# Designing a minibinder against a GNAT-family protein from Sharpea

The target is a predicted N-acyltransferase of the GNAT family from Sharpea, and the sequence used may be just one domain of it.

Target sequence: MIKEIEYNQEVHDLVLEVFEACIAKDYSMAGQAYFKTVLEEYDYLNSHHVFYGLFEKDKLVGVIGYQDDVITFFYVRKDFQKKGYGRQLIAYVLKKMKGEYVYVDASPYALAIYEHLGFKKMEEMKTVDGIKTISMVYGGER

The binder is a minibinder of 67 residues, which starts as: SAEEILEALGEEKRAAAAARGVKLRYSVYEDDDGEPSLAIVEFKKDENGNSYPVPKTYTIKKSDLEQ

Folding the sequences together gives this model.
């Protein structure tokens, strides 16, 4: 079940767990410190993002978040990956987001999922502020 | 230790920011070269009242602290 949630300690723990297991290798230590420091400010996160959580039998197994036309958070517990939950979360927010185009700065761990759902690379992989990402866009035909 | 010195510096900067009405968070971390470092994030408001982070990161070496 997917429902709108607030960024709280349970969400925070999931995000950090997935980050450490799947994403951190694509960040410099400075990038990791910046990311983790921003994550401590729950009021900022909640005031600027819409978050949705995916629950399996009342257990939070995935989180997606967006701000305006940009997907900004996308994390699925490692033991629940490759079971279609990530695709469900992305498809869900694509129906909610109102812009003609939807953007993401994707980490390498999520690239294949976004491509399967019709996102296209806007440019090659880049490193900005110690963080390796690929900018992608989903357009027009929602 | 360098970590304790960086923590004290972070708290000093947080307090100074608070006196200016600016929220600041910090963390002490080890950079890619193994050097103790201080990450500072200020949260500022735009003209519409929306908060946004303004990242600052310092690498502080022992020699920097002995000046």
């Amino acid at each position: 079940m997917i429902k709108e949630i607030e960024y709280n300690q349970e969400v925070h723990d999931l995000v950090l767990e997935v980050f450490e297991a799947c994403i951190a290798k694509d960040y410099s230590m400075a990038g990791q410190a910046y990311f983790k420091t921003v994550l401590e400010e729950y009021d900022y996160l909640n005031s600027h993002h819409v978050f949705y959580g995916l629950f399996e039998k009342d257990k939070l197994v995935g989180v997606i978040g967006y701000q305006d036309d940009v997907i900004t958070f996308f994390y699925v517990r490692k033991d629940f990956q490759k079971k279609g939950y990530g695709r469900q979360l992305i498809a869900y927010v694509l129906k909610k987001m109102k812009g003609e185009y939807v953007y993401v700065d994707a980490s390498p761990y999520a690239l294949a999922i976004y491509e399967h759902l019709g996102f296209k690379k806007m440019e090659e992989m880049k490193t900005v502020d110690g963080i390796k990402t690929i900018s992608m866009v989903y357009g027009g035909e929602r | 230790s360098a970590e304790e010195i960086l923590e004290a510096l972070g708290e000093e900067k947080r307090a100074a920011a608070a006196a200016r009405g600016v929220k600041l968070r910090y963390s002490v971390y080890e950079d890619d070269d193994g050097e103790p470092s201080l990450a500072i994030v200020e949260f500022k408001k735009d003209e519409n009242g929306n908060s946004y982070p303004v990242p600052k990161t310092y690498t502080i070496k022992k020699s920097d602290l002995e000046q």

The site is a mostly helical stretch of the target from S28 to H48. It includes the nonpolar M29, A30, A33 and V38, the aromatic Y34 and Y44, the polar T37, and the acidic E40, E41 and D43. The binder faces it with three strands and adjoining loops.

All structures and binding outcomes here are computed rather than measured. Each variant is made from the running best and compared with it, and every replacement is in the binder.

## Y29L

What happens when binder Y29, in the first strand, becomes leucine?

Binding is predicted to be severely impaired. The tyrosine lies against target M29, A30 and A33, whereas the leucine variant cannot be placed reliably on the target. A broad, flat ring probably covers this patch in a way that a smaller, branched side chain cannot.

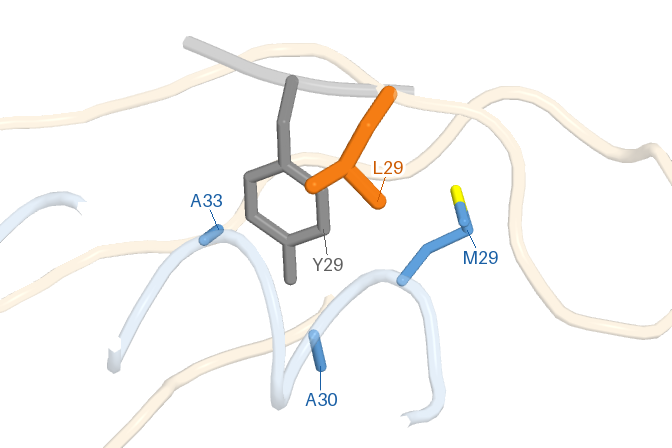
Y29L beside target M29, A30 and A33, with the old side chain gray, the new one orange and target residues blue. In every panel, a dashed line is a polar contact in that particular model; the text goes by what most predictions agree on, which may be fewer bonds.

## S27Q and Y29M

How does the first strand fare with glutamine at 27 and methionine at 29?

The pair is strongly disfavored by the calculation. The original S27 hydrogen-bonds to target T37 and Y29 covers the patch around target M29, but the variant has no trustworthy bound arrangement. Losing the ring again is a plausible cause, though the longer glutamine could also be responsible.

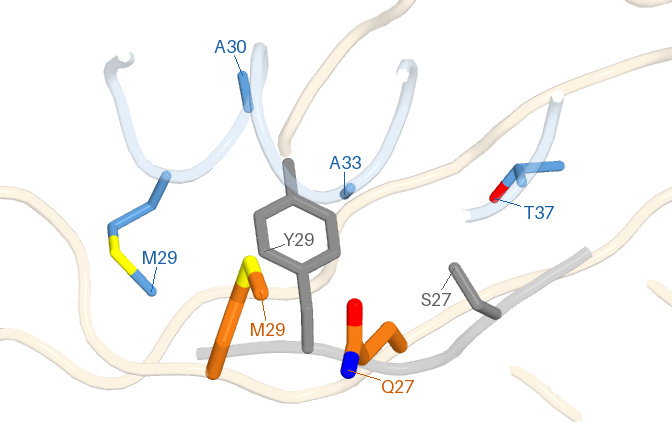
S27Q and Y29M with target M29, A30, A33 and T37.

## S51Y

What does tyrosine do in place of binder S51, in the third strand?

The prediction is essentially unchanged. Both residues hydrogen-bond to target H48 through their backbone, so the bond needs no particular side chain, and the ring adds no contact. Serine stays.

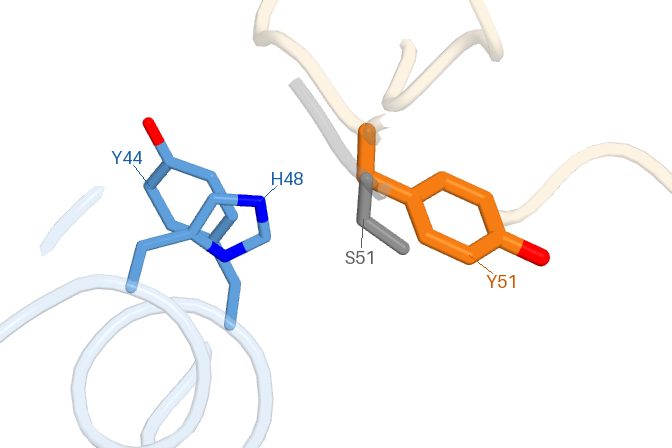
S51Y near target Y44 and H48.

## D32E and F43L

What follows from lengthening binder D32, in a loop, and shrinking F43, in the second strand?

The modelled interface deteriorates sharply. D32 ordinarily rests against target S28 and M29 and hydrogen-bonds to the M29 backbone, while F43 lies on target E41 and Y44. With both replaced, no dependable pose emerges. Glutamate may overreach the backbone partner, or leucine may cover too little surface.

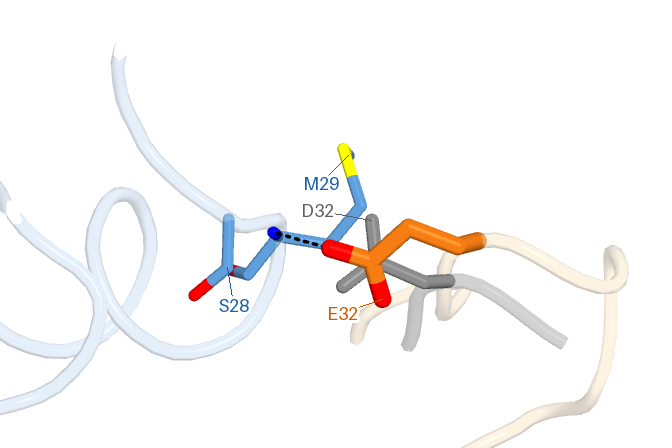
D32E beside target S28 and M29.

## D31I

How does isoleucine compare with binder D31, in the first strand?

It comes out far behind in the prediction. The aspartate only grazes target M29, yet the variant's placement on the target becomes uncertain. So slight a contact does not explain the loss, though a bulky nonpolar residue might disturb the neighboring loop that carries D32.

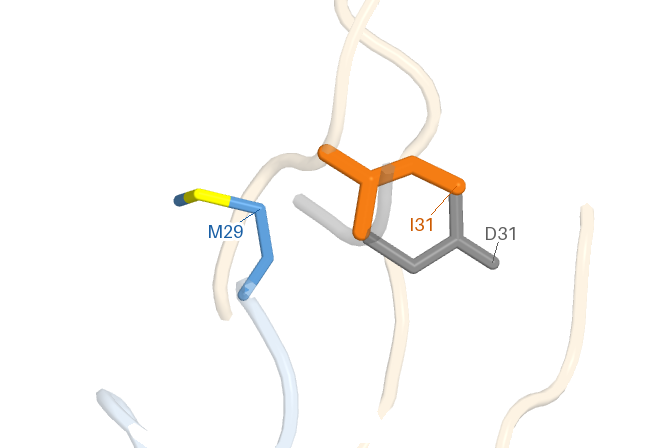
D31I near target M29.

## G10A

What is the effect of alanine at binder G10, in the first helix?

The replacement is computed to be favorable, and this variant becomes the running best. Neither residue has a lasting contact with the target. Alanine suits helices better than glycine does, so the gain may come from steadying the binder's own fold.

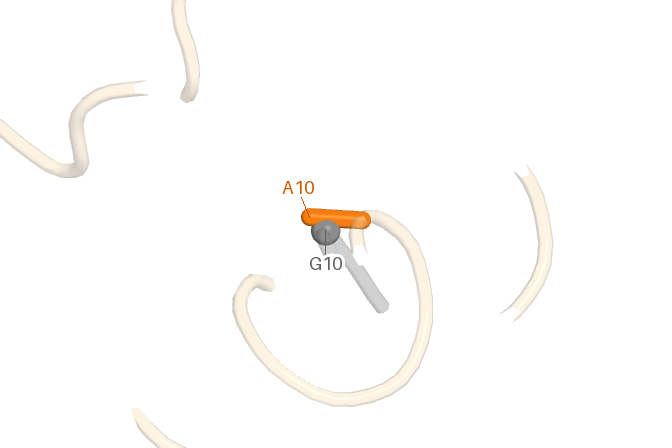
G10A, with no target residue close enough to be drawn.

## K23S and D31E

What happens with serine at binder loop position 23 and glutamate at 31?

Together they are predicted to impair binding greatly. K23 lies against target E41 and forms a salt bridge with it, while serine makes no steady contact. Binder E31 only brushes target M29 and A30, and its neighbor D32 loses its packing and hydrogen bond. Separate parts of the interface suffer, so neither replacement can be blamed alone.

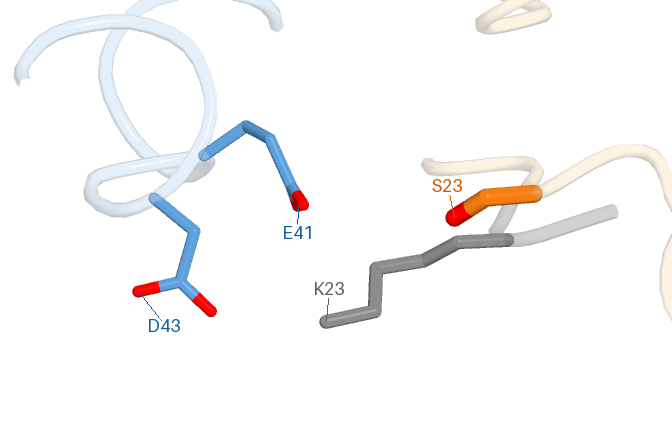
K23S with target E41 and D43.

## K44D

What does reversing the charge of binder K44, in the second strand, do?

The calculation shows no clear preference, and lysine stays. Neither side chain holds a contact with the target. Elsewhere, binder S51 and Y52 gain hydrogen bonds in the region of target Y44 and H48, while binder P53 and P55 leave target Y44 and Y34. These shifts may offset each other.

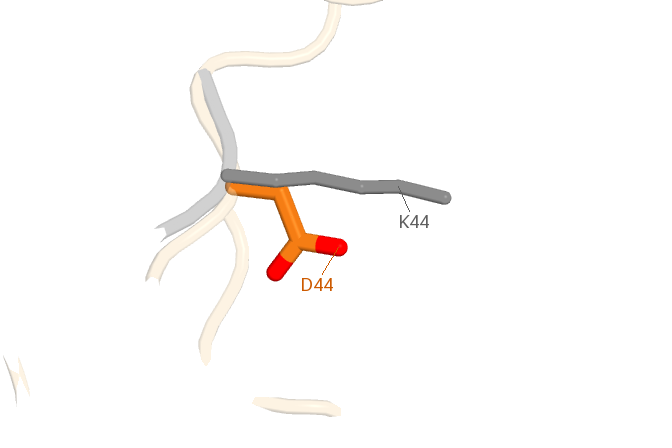
K44D, with no target residue near enough to be shown.

## R25K and N50K

How do lysines fare at binder 25, in the first strand, and 50, in the third?

The variant comes out behind in the prediction. R25 lies on target E40 and E41 and forms a salt bridge with E41, whereas K25 only rests against E41. Where N50 skims target H48, K50 settles against it and forms a salt bridge with target D68. Binder K23 also stops packing against E41, and P53 moves from target Y44 to Y34. The new charge pair apparently does not make up for the losses.

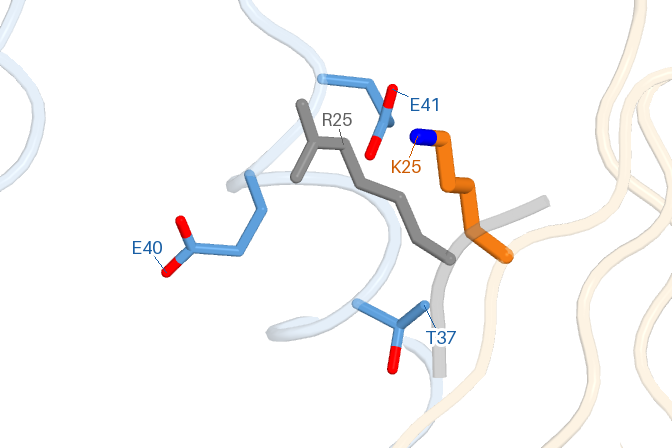
R25K with target T37, E40 and E41.

## S27T and D31N

What comes of threonine at binder 27 together with asparagine at 31?

The modelled interface improves, and both are carried forward. Threonine keeps serine's hydrogen bond to target T37, and its branched shape generally suits a strand. Asparagine grazes target M29 as aspartate did, with similar size but no charge. Binder K23 gains a salt bridge with target D43, although K23 and R25 no longer pack against E41. Either replacement, or both, could underlie the gain.

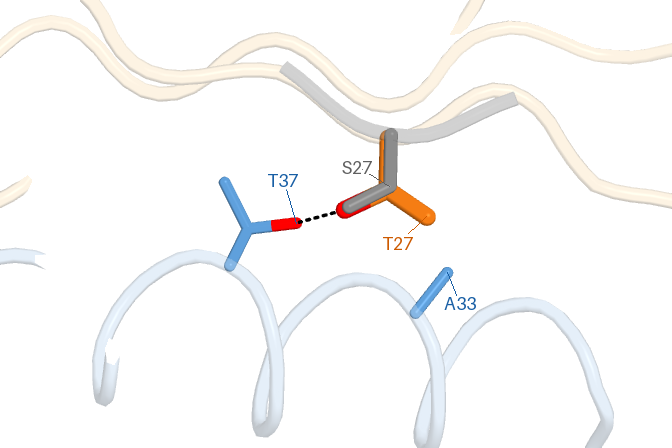
S27T beside target A33 and T37.

## R25M

What happens when methionine takes the place of binder R25?

This is computed to be unfavorable. Methionine still lies against target E40 but cannot form arginine's salt bridge with E41. Binder K23 regains its packing on E41 and loses its bridge to D43. This acidic patch seems to want a positive charge as well as a long side chain.

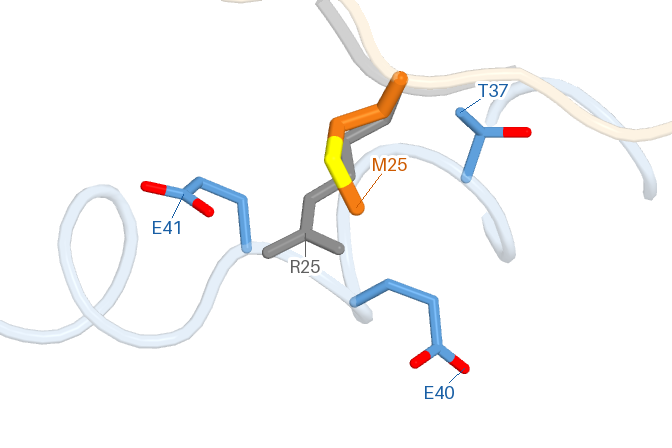
R25M with target T37, E40 and E41.

## R25S and A39R

What if binder R25 becomes serine while A39, in the second strand, becomes arginine?

The variant falls far behind in the prediction. S25 touches and hydrogen-bonds to target E41, but the salt bridge and the contact with E40 are gone. R39 extends alanine's contact with target A33 to Y34. Meanwhile, binder K23 loses target D43, and binder V41 and F43 lose target V38. Removing charge from the acidic patch and adding it to a largely nonpolar one could both be costly.

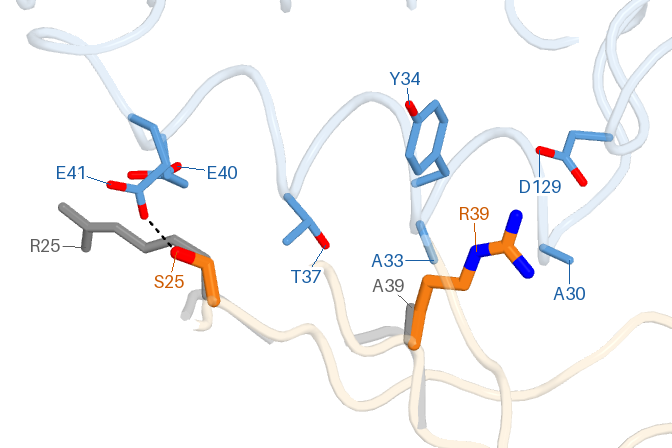
R25S and A39R with target residues including A33, Y34, E40 and E41.

## E7R and A39I

How does the design respond to arginine at 7, in the first helix, and isoleucine at 39?

The pair is predicted to improve binding and joins the running best. I39 reaches target A33 and Y34, where alanine touches only A33, although binder V41 loses target V38. Position 7 has no steady target contact before or after. Fuller nonpolar packing is a plausible reason, but an indirect effect of R7 cannot be excluded.

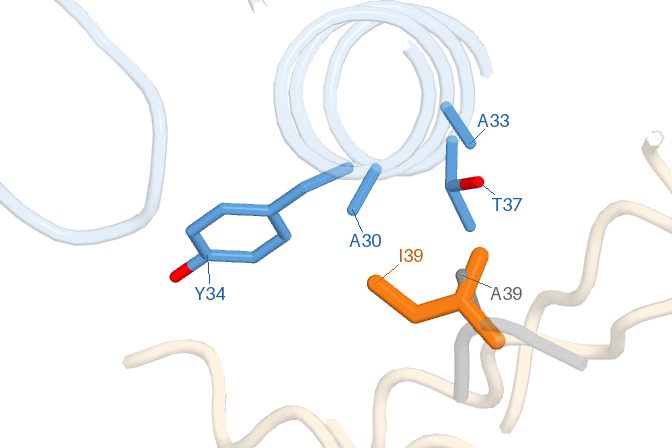
A39I with target A30, A33, Y34 and T37.

## N50F

What does phenylalanine do at binder N50?

The modelled interface is about as good as before. In the running best, asparagine already rests against target H48, and the ring does the same without finding another partner. Asparagine stays.

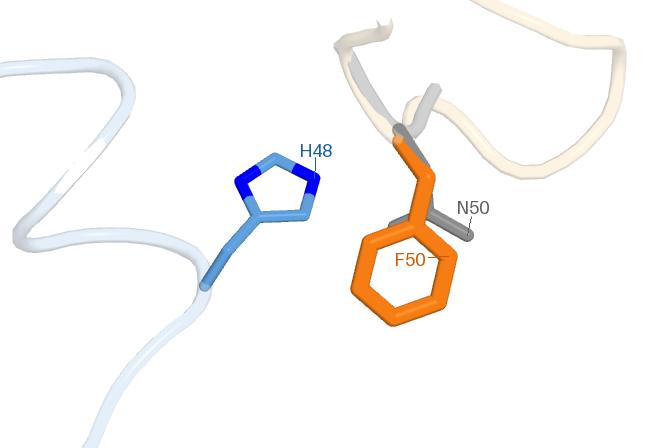
N50F beside target H48.

## D32M and S51L

How do nonpolar residues fare at binder 32 and 51?

The calculation disfavors the combination. M32 gives up aspartate's packing on target S28 and M29 and its hydrogen bond to the M29 backbone. L51, like serine, lies on target Y44 and keeps the backbone bond to H48. Since position 51 also tolerates tyrosine, the loss of D32 is the likelier cause.

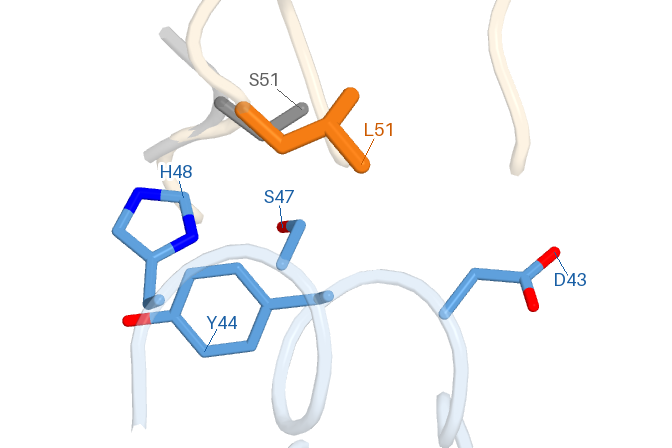
S51L with target D43, Y44, S47 and H48.

## N50K

What does lysine at binder 50 do on its own?

It comes out level in the prediction and is not kept. Lysine rests on target H48 as asparagine does, this time with no salt bridge to D68, and binder S51 loses contact with target Y44. This hints that K50 is not the main problem in the earlier pairing with R25K, though the running best has changed since.

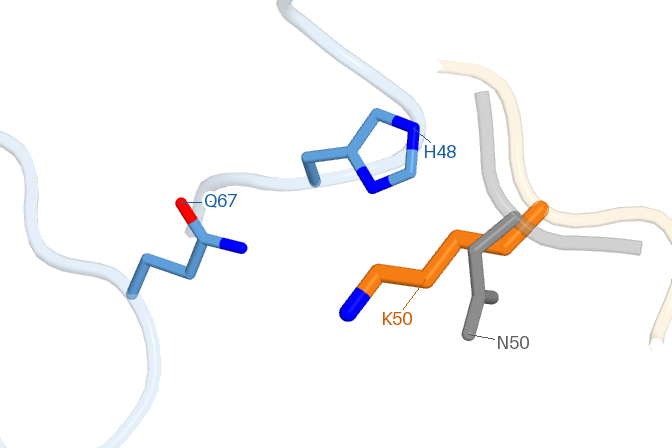
N50K near target H48 and Q67.

## E30K and I39V

What follows from lysine at binder 30, in the first strand, and valine at 39?

Predicted binding hardly moves, and neither replacement is kept. Position 30 only skims target M29 with either charge. Valine keeps target A33 but falls short of Y34. Unless K30 compensates, that Y34 contact is dispensable, which cautions against crediting it for the earlier gain.

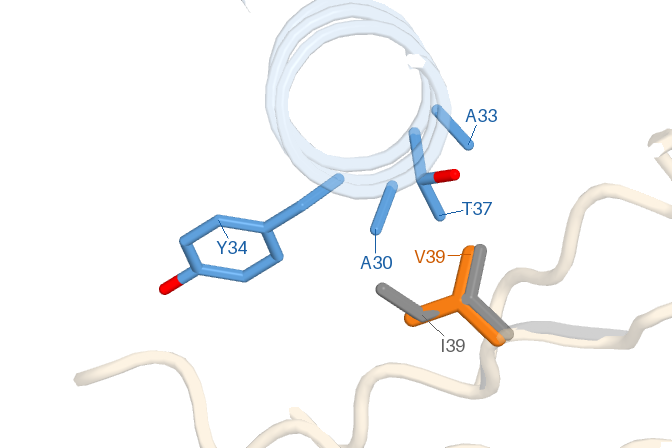
I39V with target A30, A33, Y34 and T37.

## R25K and V41I

How does lysine at binder 25 fare alongside isoleucine at 41, in the second strand?

The calculation finds little difference, so the running best stands. K25 lies against target E40 and E41 without arginine's salt bridge. I41 keeps valine's contacts with target Y34 and T37 and adds V38, while binder F43 loses V38 and S51 loses target Y44. The larger isoleucine may offset a cost of lysine, or lysine may simply be adequate here.

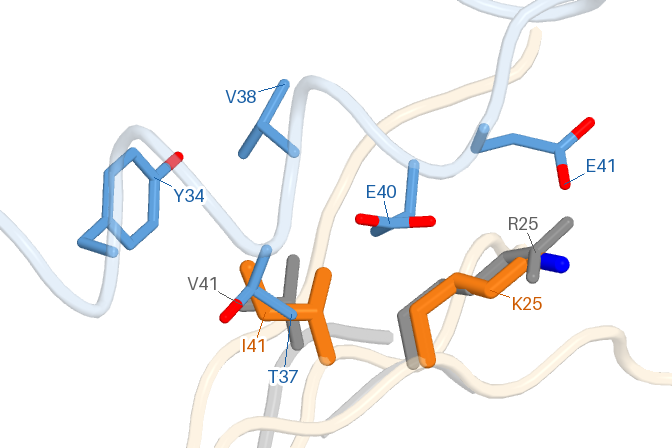
R25K and V41I with target Y34, T37, V38, E40 and E41.

## The overall best design

The best design carries E7R, G10A, S27T, D31N and A39I. It comes out far ahead of the start in the prediction, and its interface is modelled with confidence.

Final sequence: SAEEILRALAEEKRAAAAARGVKLRYTVYENDDGEPSLIIVEFKKDENGNSYPVPKTYTIKKSDLEQ

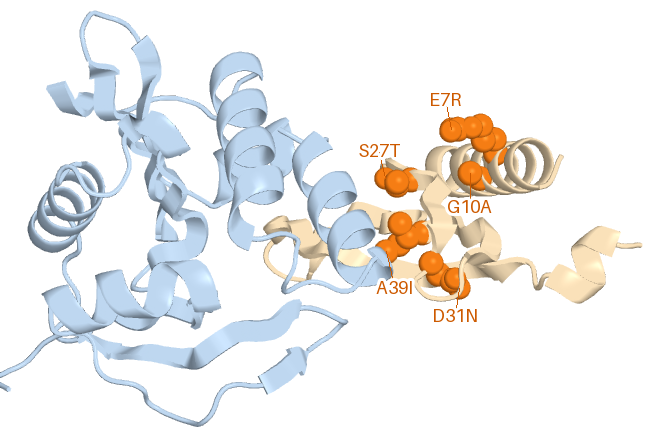
The whole final complex, with the target pale blue, the binder pale orange and the side chains that differ from the start as orange spheres.

## What this target wants from a binder

Around target S28 to A33, the predictions favor tyrosine at binder 29, a short polar residue at 31, and aspartate at 32 to meet the target backbone. Along the middle of the site, they favor a small hydroxyl side chain at 27 for target T37, branched nonpolar residues at 39 and 41, and phenylalanine at 43 against target V38, E41 and Y44. The acidic E40, E41 and D43 are best met by long positive side chains, K23 and R25. Several of these preferences rest on paired replacements and are less certain.

Binder 50 and 51, beside target H48, tolerate varied side chains without a predicted gain. P53 and P55 lie on the target's tyrosines but are not themselves tested. Away from the interface, alanine is favored over glycine at helix position 10.

The predictions argue against losing the ring at 29, putting isoleucine at 31, or removing the positive charge at 25. Replacing K23, D32 or F43, or placing glutamine at 27, glutamate at 31 or arginine at 39, also warrants caution, as each occurs only in disfavored pairs.